The target is the baculoviral IAP repeat-containing protein 5-like from Pollicipes pollicipes.

Target sequence: MELDMNRVESRIKSYKWWPIEDEPGCVCTIKKMAESGFFHCGGDDEPDLTRCFVCFKEMEGWEAEDNPMGARYHTKKCAFAKLGKPASELTKAEIVKLINFQQTERLRMLCEQRAAEF

Starting minibinder sequence: NLGLRFAEAISNAAKKFNDDDDSEEKQKEYLKEYFDEDDDEIIKEYMKGFKKQIRLYNKLIKR

Structure prediction before any mutation:
Amino acid sequence: MELDMNRVESRIKSYKWWPIEDEPGCVCTIKKMAESGFFHCGGDDEPDLTRCFVCFKEMEGWEAEDNPMGARYHTKKCAFAKLGKPASELTKAEIVKLINFQQTERLRMLCEQRAAEF
Amino acid sequence: NLGLRFAEAISNAAKKFNDDDDSEEKQKEYLKEYFDEDDDEIIKEYMKGFKKQIRLYNKLIKR
């Protein structure tokens, strides 16, 4: 069963292997990645593949100096990127805004997937 | 967690409300009671997209 990626702790735990963190001066540490909304979903072929828990955009090719809070790492409509602050700084209303966006995107993706199966 | 409760709220609402007949006031009352929430700004956020989510859910379960 997959962990609930709405929680920062769950996103942190998803990073089973993140050697970039060992590089001196690393900005995209596990903690920073998780606070920026990314969880690790990579396998052997794409070991640094990550995904945003709100807009579901997949990002890879991370460099140590990359700041994962950058808006370019999310879709243009991403509600999390539009707020422009770490998850730890969100108000209750802002958290609801994110979950509302996330649920709509999840339902859209499921409806599209079902339609494609015809 | 809040994401799971949100999904439950949508599935329960689909059973409770007719799609296009439901007033905004009925939806507000449902959300206030379901989430035990009185803050108007927070209810306003729940309301954004709630009707669309119900419509998408109904489309998903129907074929």

All structures and binding effects described here come from computer prediction, not from laboratory measurement.

We begin with Glu37Asp/Leu56Ile, which is predicted to impair binding severely compared with the starting design, our baseline. Binder Glu37, in a loop, forms a salt bridge with the target's Lys92, while binder Leu56, in helix 3, rests against the target's Thr104 and Leu107. Aspartate keeps the charge but shortens the reach, and isoleucine branches closer to the backbone. Either could spoil the fit, but the variant cannot be placed reliably on the target.

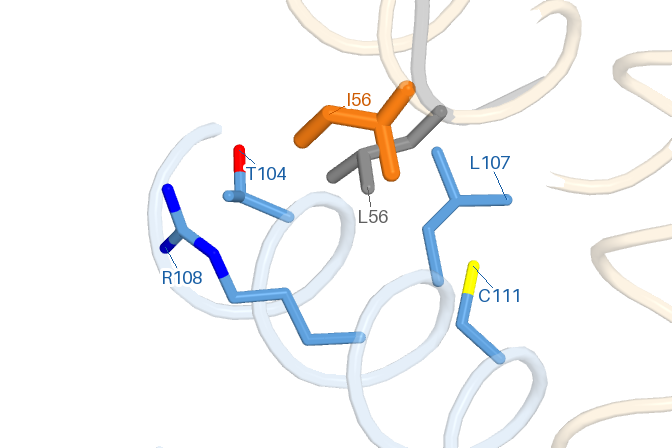
Leu56Ile near the target's Thr104 and Leu107, with the old side chain in gray, the new one in orange and target residues in blue. Each close-up shows one of several predicted models, with close polar atoms joined by dashes; the discussion ignores those that don't recur across predictions.

Leu56Val/Leu60Ala underperforms in silico. Both replacements shrink leucines on helix 3, where Leu60 lies against the target's Leu110 and Cys111. Smaller side chains would probably cover less of this largely nonpolar surface, although no dependable model of the complex emerges to confirm it.

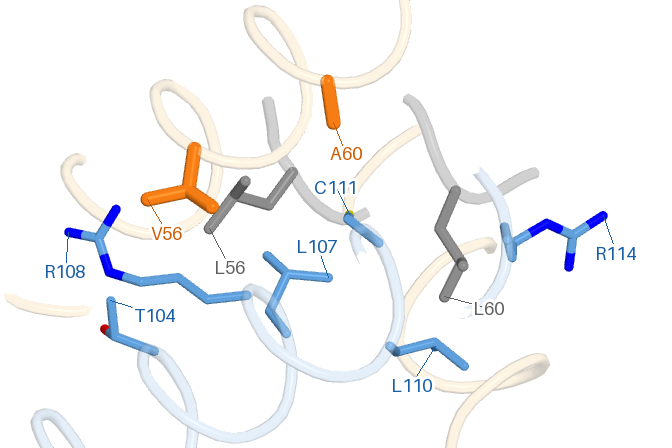
Leu56Val/Leu60Ala beside the target's Thr104, Leu107, Leu110 and Cys111.

With Phe6Met/Ala7Arg, in helix 1, predicted affinity is higher. Methionine keeps the phenylalanine's packing against the target's Ile99 and Asn100 but gives up Gln103. Alanine only grazed that glutamine, whereas arginine reaches the target's Leu3 and Arg106, and binder Leu4 now meets the target's Leu3 too. The added packing may outweigh the cost of bringing positive charges together. The pair becomes the baseline, with neither replacement's share known.

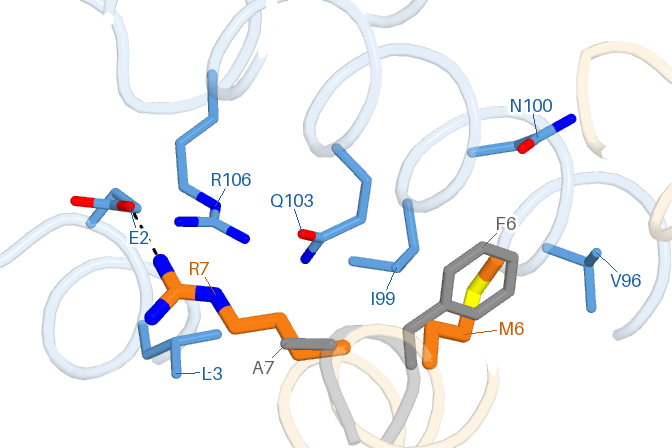
Phe6Met/Ala7Arg with the target's Leu3, Ile99, Asn100, Gln103 and Arg106.

Arg7His/Glu37Leu is predicted to be highly damaging. Histidine lacks the length with which arginine reaches the target's Leu3 and Arg106, and leucine cannot form a salt bridge with the target's Lys92. Both are plausible costs, but the variant's position on the target is too uncertain to judge.

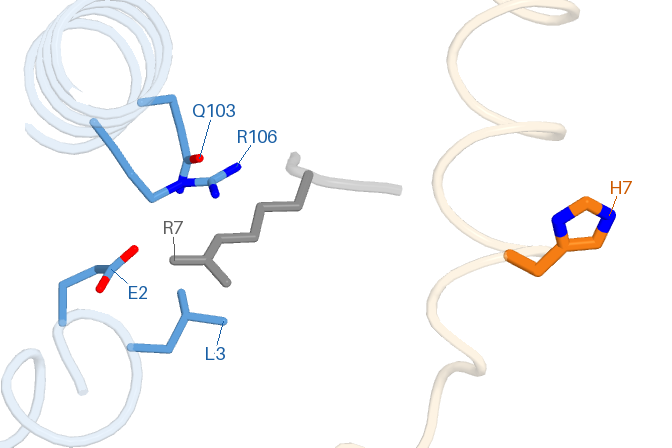
Arg7His, laid onto the earlier design's pose, near the target's Leu3 and Arg106.

Predicted affinity is lower for Arg7Leu/Ile42Leu. At position 42, in helix 3, leucine packs against the target's Lys92 and Ala93 just as isoleucine does. Leu7, however, loses the target's Leu3 and Arg106 and merely brushes Gln103, making it the likelier cause. Elsewhere, binder Gln53 stops packing against the target's Thr104, while the backbone of binder Lys62 gains a hydrogen bond to the target's Arg114.

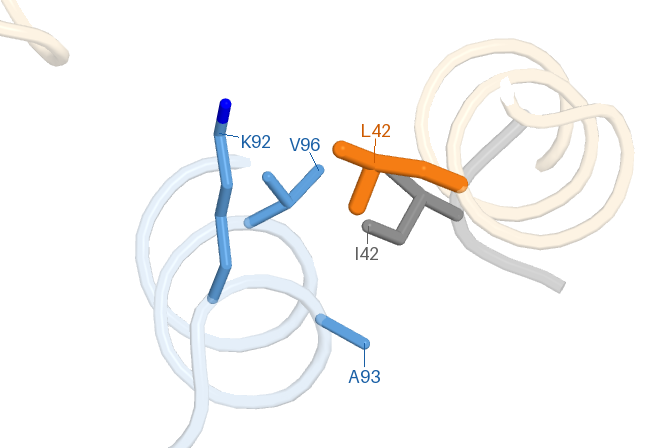
Ile42Leu against the target's Lys92, Ala93 and Val96.

Glu45Ser/Leu56Gln underperforms badly in silico. In the baseline, Glu45 of helix 3 lies along the target's Val96 and Lys97, and its backbone hydrogen-bonds to the target's Asn100. Serine offers little side chain for such packing, and glutamine would put a polar amide against the target's Leu107. With no trustworthy bound structure, these remain inferences.

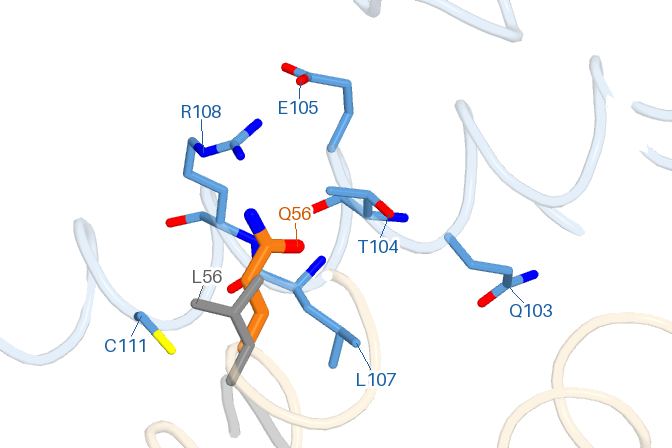
Leu56Gln, laid onto the earlier design's pose, near the target's Thr104, Leu107 and Arg108.

Lys48His/Gln53Glu, both in helix 3, is predicted to impair binding greatly. Lys48 bonds to the target's Asn100 through its backbone. Gln53 hydrogen-bonds to the target's Asn100 and Thr104, including the Asn100 backbone, and packs against Thr104 and Leu107. Glutamate has nearly the same shape but normally cannot donate a hydrogen bond, and its charge is costly to bury. That could explain the result, though the variant's own contacts are unresolved.

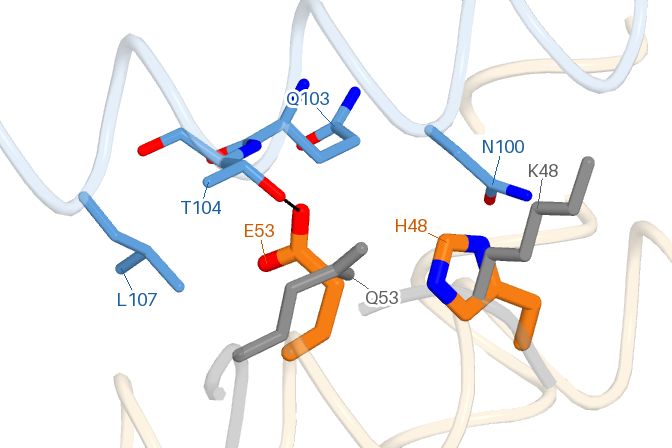
Lys48His/Gln53Glu with the target's Asn100, Gln103, Thr104 and Leu107.

For Gly49His/Tyr57Met, predicted affinity is much lower. These helix 3 residues make only glancing contact, Gly49 with the target's Asn100 and Tyr57 with its Leu107. Lost contacts therefore explain little, and the variant has no reliable placement. Perhaps glycine's lack of a side chain lets the helix approach more closely than histidine allows.

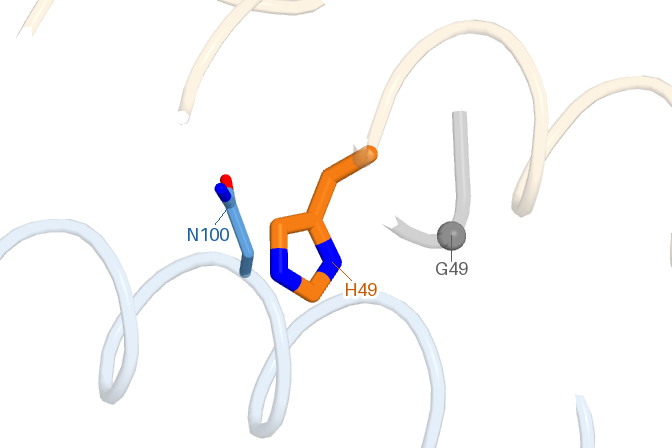
Gly49His next to the target's Asn100.

Asn1Phe/Glu45Asp is also predicted to be very damaging. In this baseline the binder's terminal Asn1 hardly contacts the target's Leu3 and Asn6, so it has little to lose, though a bulky ring could interfere. Aspartate may be too short to follow glutamate along the target's Val96 and Lys97, and it is less favorable in a helix. The modelled complex is too doubtful to decide.

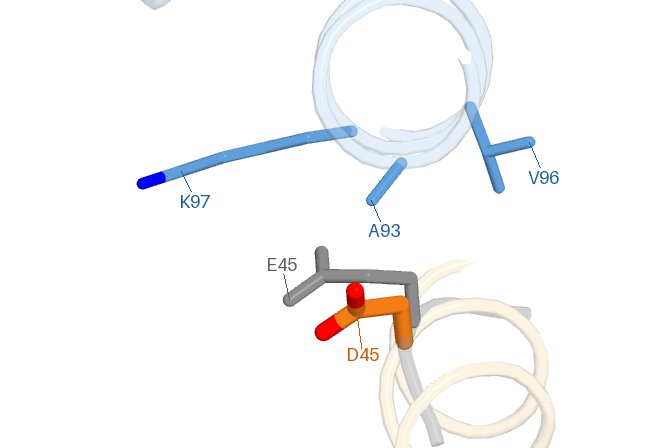
Glu45Asp, laid onto the earlier design's pose, near the target's Val96 and Lys97.

Leu2Ile/Ile42Ala underperforms by a wide margin in silico. Ile2, in helix 1, settles against the target's Ile99, which leucine only skimmed. Ala42, however, loses the target's Lys92 and Ala93 and just grazes Val96. Binder Met6 and Arg7 also lose packing against the target's Asn100 and Leu3, respectively, and binder Gln53 loses its hydrogen bond to the target's Thr104. Removing bulk at position 42 may thus loosen the wider interface.

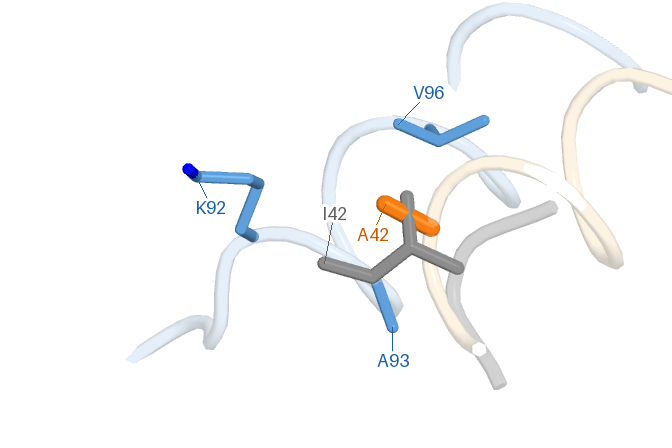
Ile42Ala facing the target's Lys92, Ala93 and Val96.

Arg7Leu/Leu56Tyr is predicted to impair binding. Tyrosine extends the packing at position 56 from the target's Leu107 to Thr104, Arg108 and Cys111. Meanwhile Leu7 again only skims the target's Gln103, and binder Leu4 leaves the target's Leu3. Both variants with Leu7 fall short, which suggests that arginine's reach matters, but tyrosine's own effect cannot be separated out.

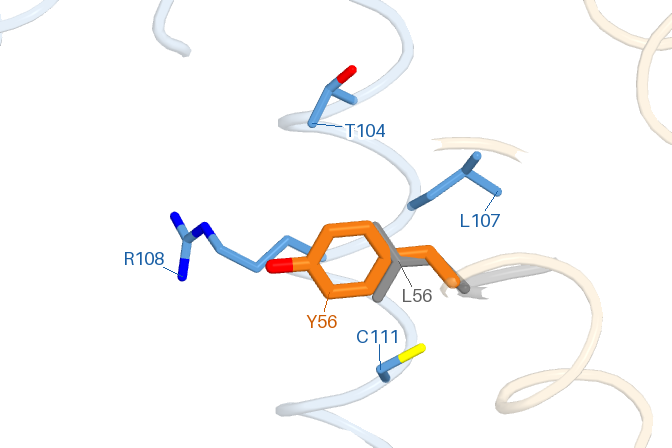
Leu56Tyr among the target's Thr104, Leu107, Arg108 and Cys111.

Lys52Gln/Leu60Met is predicted to be tolerated, with about the same affinity, and the baseline stays. Glutamine removes a positive charge on helix 3 near the target's Arg108 but gives up most of lysine's packing against Thr104. Met60 keeps the target's Leu110, loses Cys111 and gains a bond from its own backbone to Arg114, while binder Leu56 picks up the target's Arg108. Gains and losses may simply cancel.

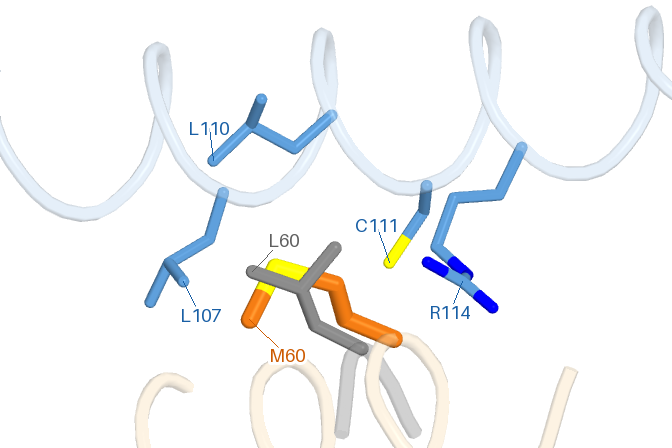
Leu60Met with the target's Leu110, Cys111 and Arg114.

Predicted affinity is far lower with Leu4Met/Glu45Lys. Methionine alters the helix 1 residue that touches the target's Leu3, and lysine would place a positive charge beside the target's Lys97. No credible bound arrangement is found. Serine, aspartate and lysine at position 45 have all accompanied large losses, which hints that glutamate's length and charge both count, although none was tried alone.

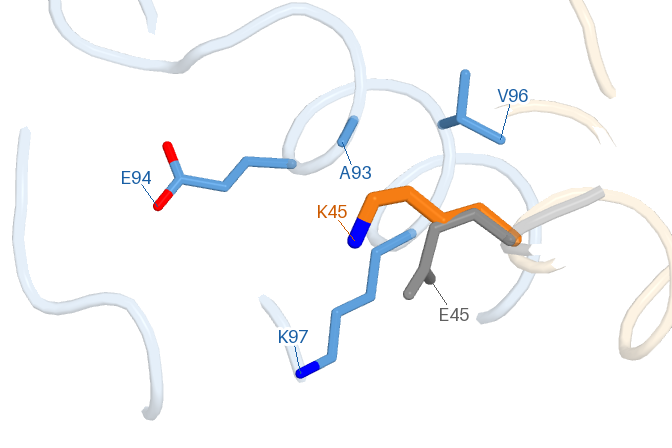
Glu45Lys, laid onto the earlier design's pose, near the target's Val96 and Lys97.

Glu37Lys/Lys52Pro is predicted to be damaging. The charge reversal at position 37 ends the salt bridge with the target's Lys92, and proline abandons the packing against its Thr104. Neither new residue keeps a stable contact, and binder Gln53 loses its hydrogen bond to the target's Thr104. Proline, which lacks a backbone amide hydrogen, may distort the helix just before that residue.

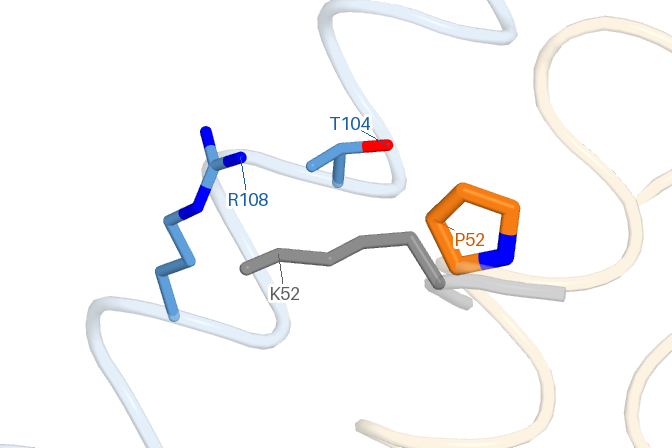
Lys52Pro near the target's Thr104 and Arg108.

Tyr46Thr/Lys48Arg underperforms sharply in silico, leaving the binding geometry uncertain. Tyr46, in helix 3, covers the target's Val96, and the small, branched threonine would probably leave it more exposed. Arginine keeps the charge of Lys48, whose bond to the target's Asn100 uses the backbone. It looks the milder replacement, yet both variants altering Lys48 fare poorly, so it cannot be cleared.

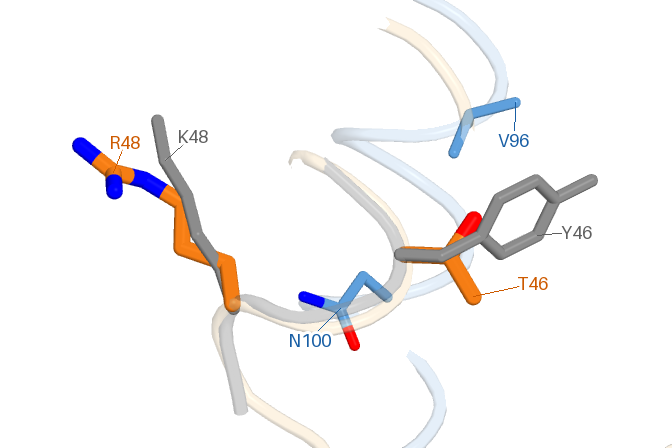
Tyr46Thr/Lys48Arg beside the target's Val96 and Asn100.

Gln53Asn/Arg63Gln is predicted to improve binding. Unlike glutamate, asparagine keeps an amide at position 53. It hydrogen-bonds to the target's Thr104 side chain and to the backbone of Asn100 and Thr104, and adds Gln103 to its packing. At the binder's C-terminus, Arg63 scarcely met the target's Arg114 and Phe118, whereas neutral Gln63 lies against Arg114 and bonds to the backbone of Cys111 and Ala115.

The shorter residue at position 53 may let the helices sit closer: binder Ile10 now reaches the target's Gln103, and binder Leu56 its Thr104 and Arg108. Binder Met6 and Arg7, though, lose the target's Asn100 and Leu3, respectively. Both replacements pass into the baseline.

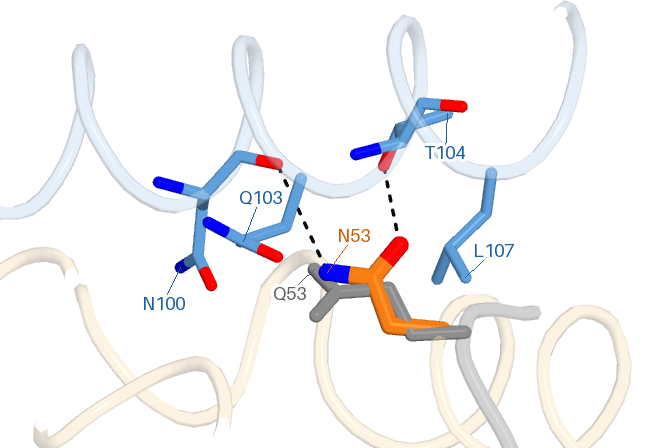
Gln53Asn with the target's Asn100, Gln103, Thr104 and Leu107.

Lys51Pro/Lys52Glu outperforms that baseline in silico. Lys52 packed against the target's Thr104 but held a like charge near Arg108, and glutamate turns this repulsion into a salt bridge. Since neutral glutamine accompanied no gain, the attraction itself may be what counts. Position 51 has no lasting target contact before or after, so contacts cannot tell us what a proline in helix 3 contributes. Both replacements are kept.

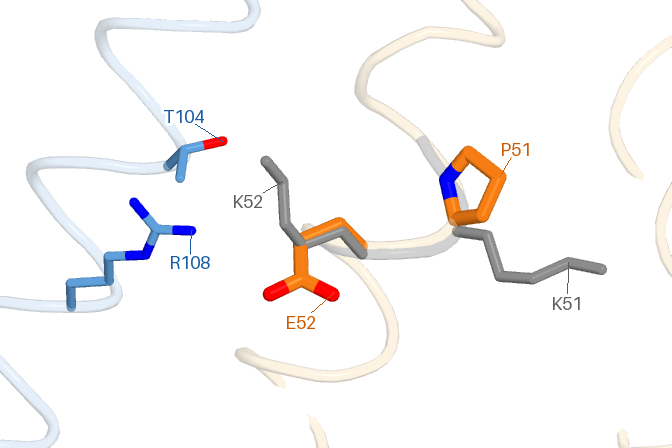
Lys51Pro/Lys52Glu near the target's Thr104 and Arg108.

Ser11Ala/Ile42Leu leaves predicted affinity essentially unchanged and is not adopted. Position 11, in helix 1, stays clear of the target with either residue. Leu42 keeps the target's Lys92 and Ala93 and adds Val96, while the salt bridge between binder Glu37 and the target's Lys92 disappears. Leucine thus seems acceptable here, and that bridge may not be indispensable.

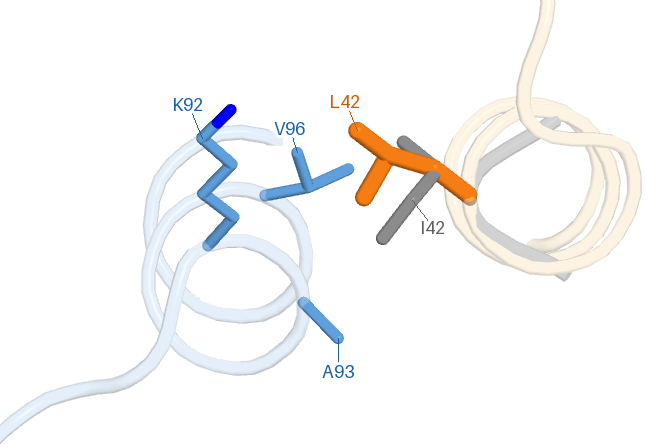
Ile42Leu packed against the target's Lys92, Ala93 and Val96.

The best design overall carries Phe6Met/Ala7Arg/Lys51Pro/Lys52Glu/Gln53Asn/Arg63Gln. Its predicted affinity is far higher than the starting design's, and its interface is modelled with confidence.

Final sequence: NLGLRMREAISNAAKKFNDDDDSEEKQKEYLKEYFDEDDDEIIKEYMKGFPENIRLYNKLIKQ

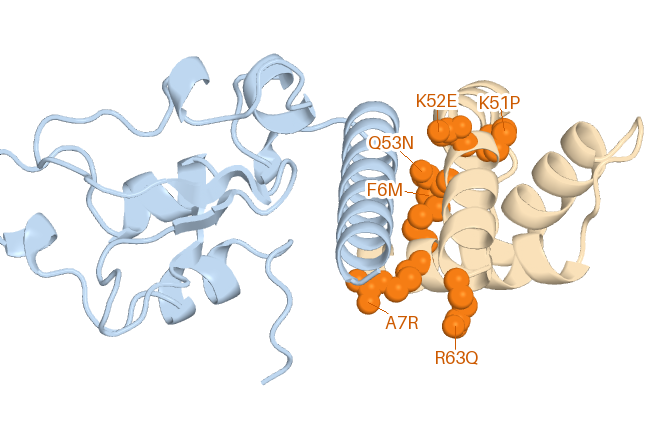
The final complex, with the target in pale blue, the binder in pale orange and side chains that differ from the start as orange spheres.

What does this target want from a binder? Since replacements came in pairs, preferences at single positions are inferences. The predictions favor laying binder helix 3 along the target's helical surface from Lys92 to Arg114, with substantial nonpolar side chains at the packing sites. These are isoleucine or leucine at 42 against the target's Lys92 and Ala93, tyrosine at 46 over Val96, leucine at 56 against Leu107, and leucine or methionine at 60 against Leu110. From helix 1, they favor Leu2 and Met6 against the target's Ile99, and the long Arg7 reaching its Arg106.

Among polar residues, the predictions favor a neutral amide at binder position 53, with asparagine bonding to the target's Asn100 and Thr104, and glutamine at 63 beside its Arg114. Glutamate suits position 45 along the target's Val96 and Lys97, position 52 opposite Arg108 and, less certainly, position 37 opposite Lys92.

The predictions argue against shrinking binder residues 42, 45, 46, 56 or 60, adding bulk at Gly49, replacing Lys48, and shortening Arg7. They also disfavor an acid at 53, a proline at 52, and positive charges at 37, 45 or 52, where the target presents positive charges of its own.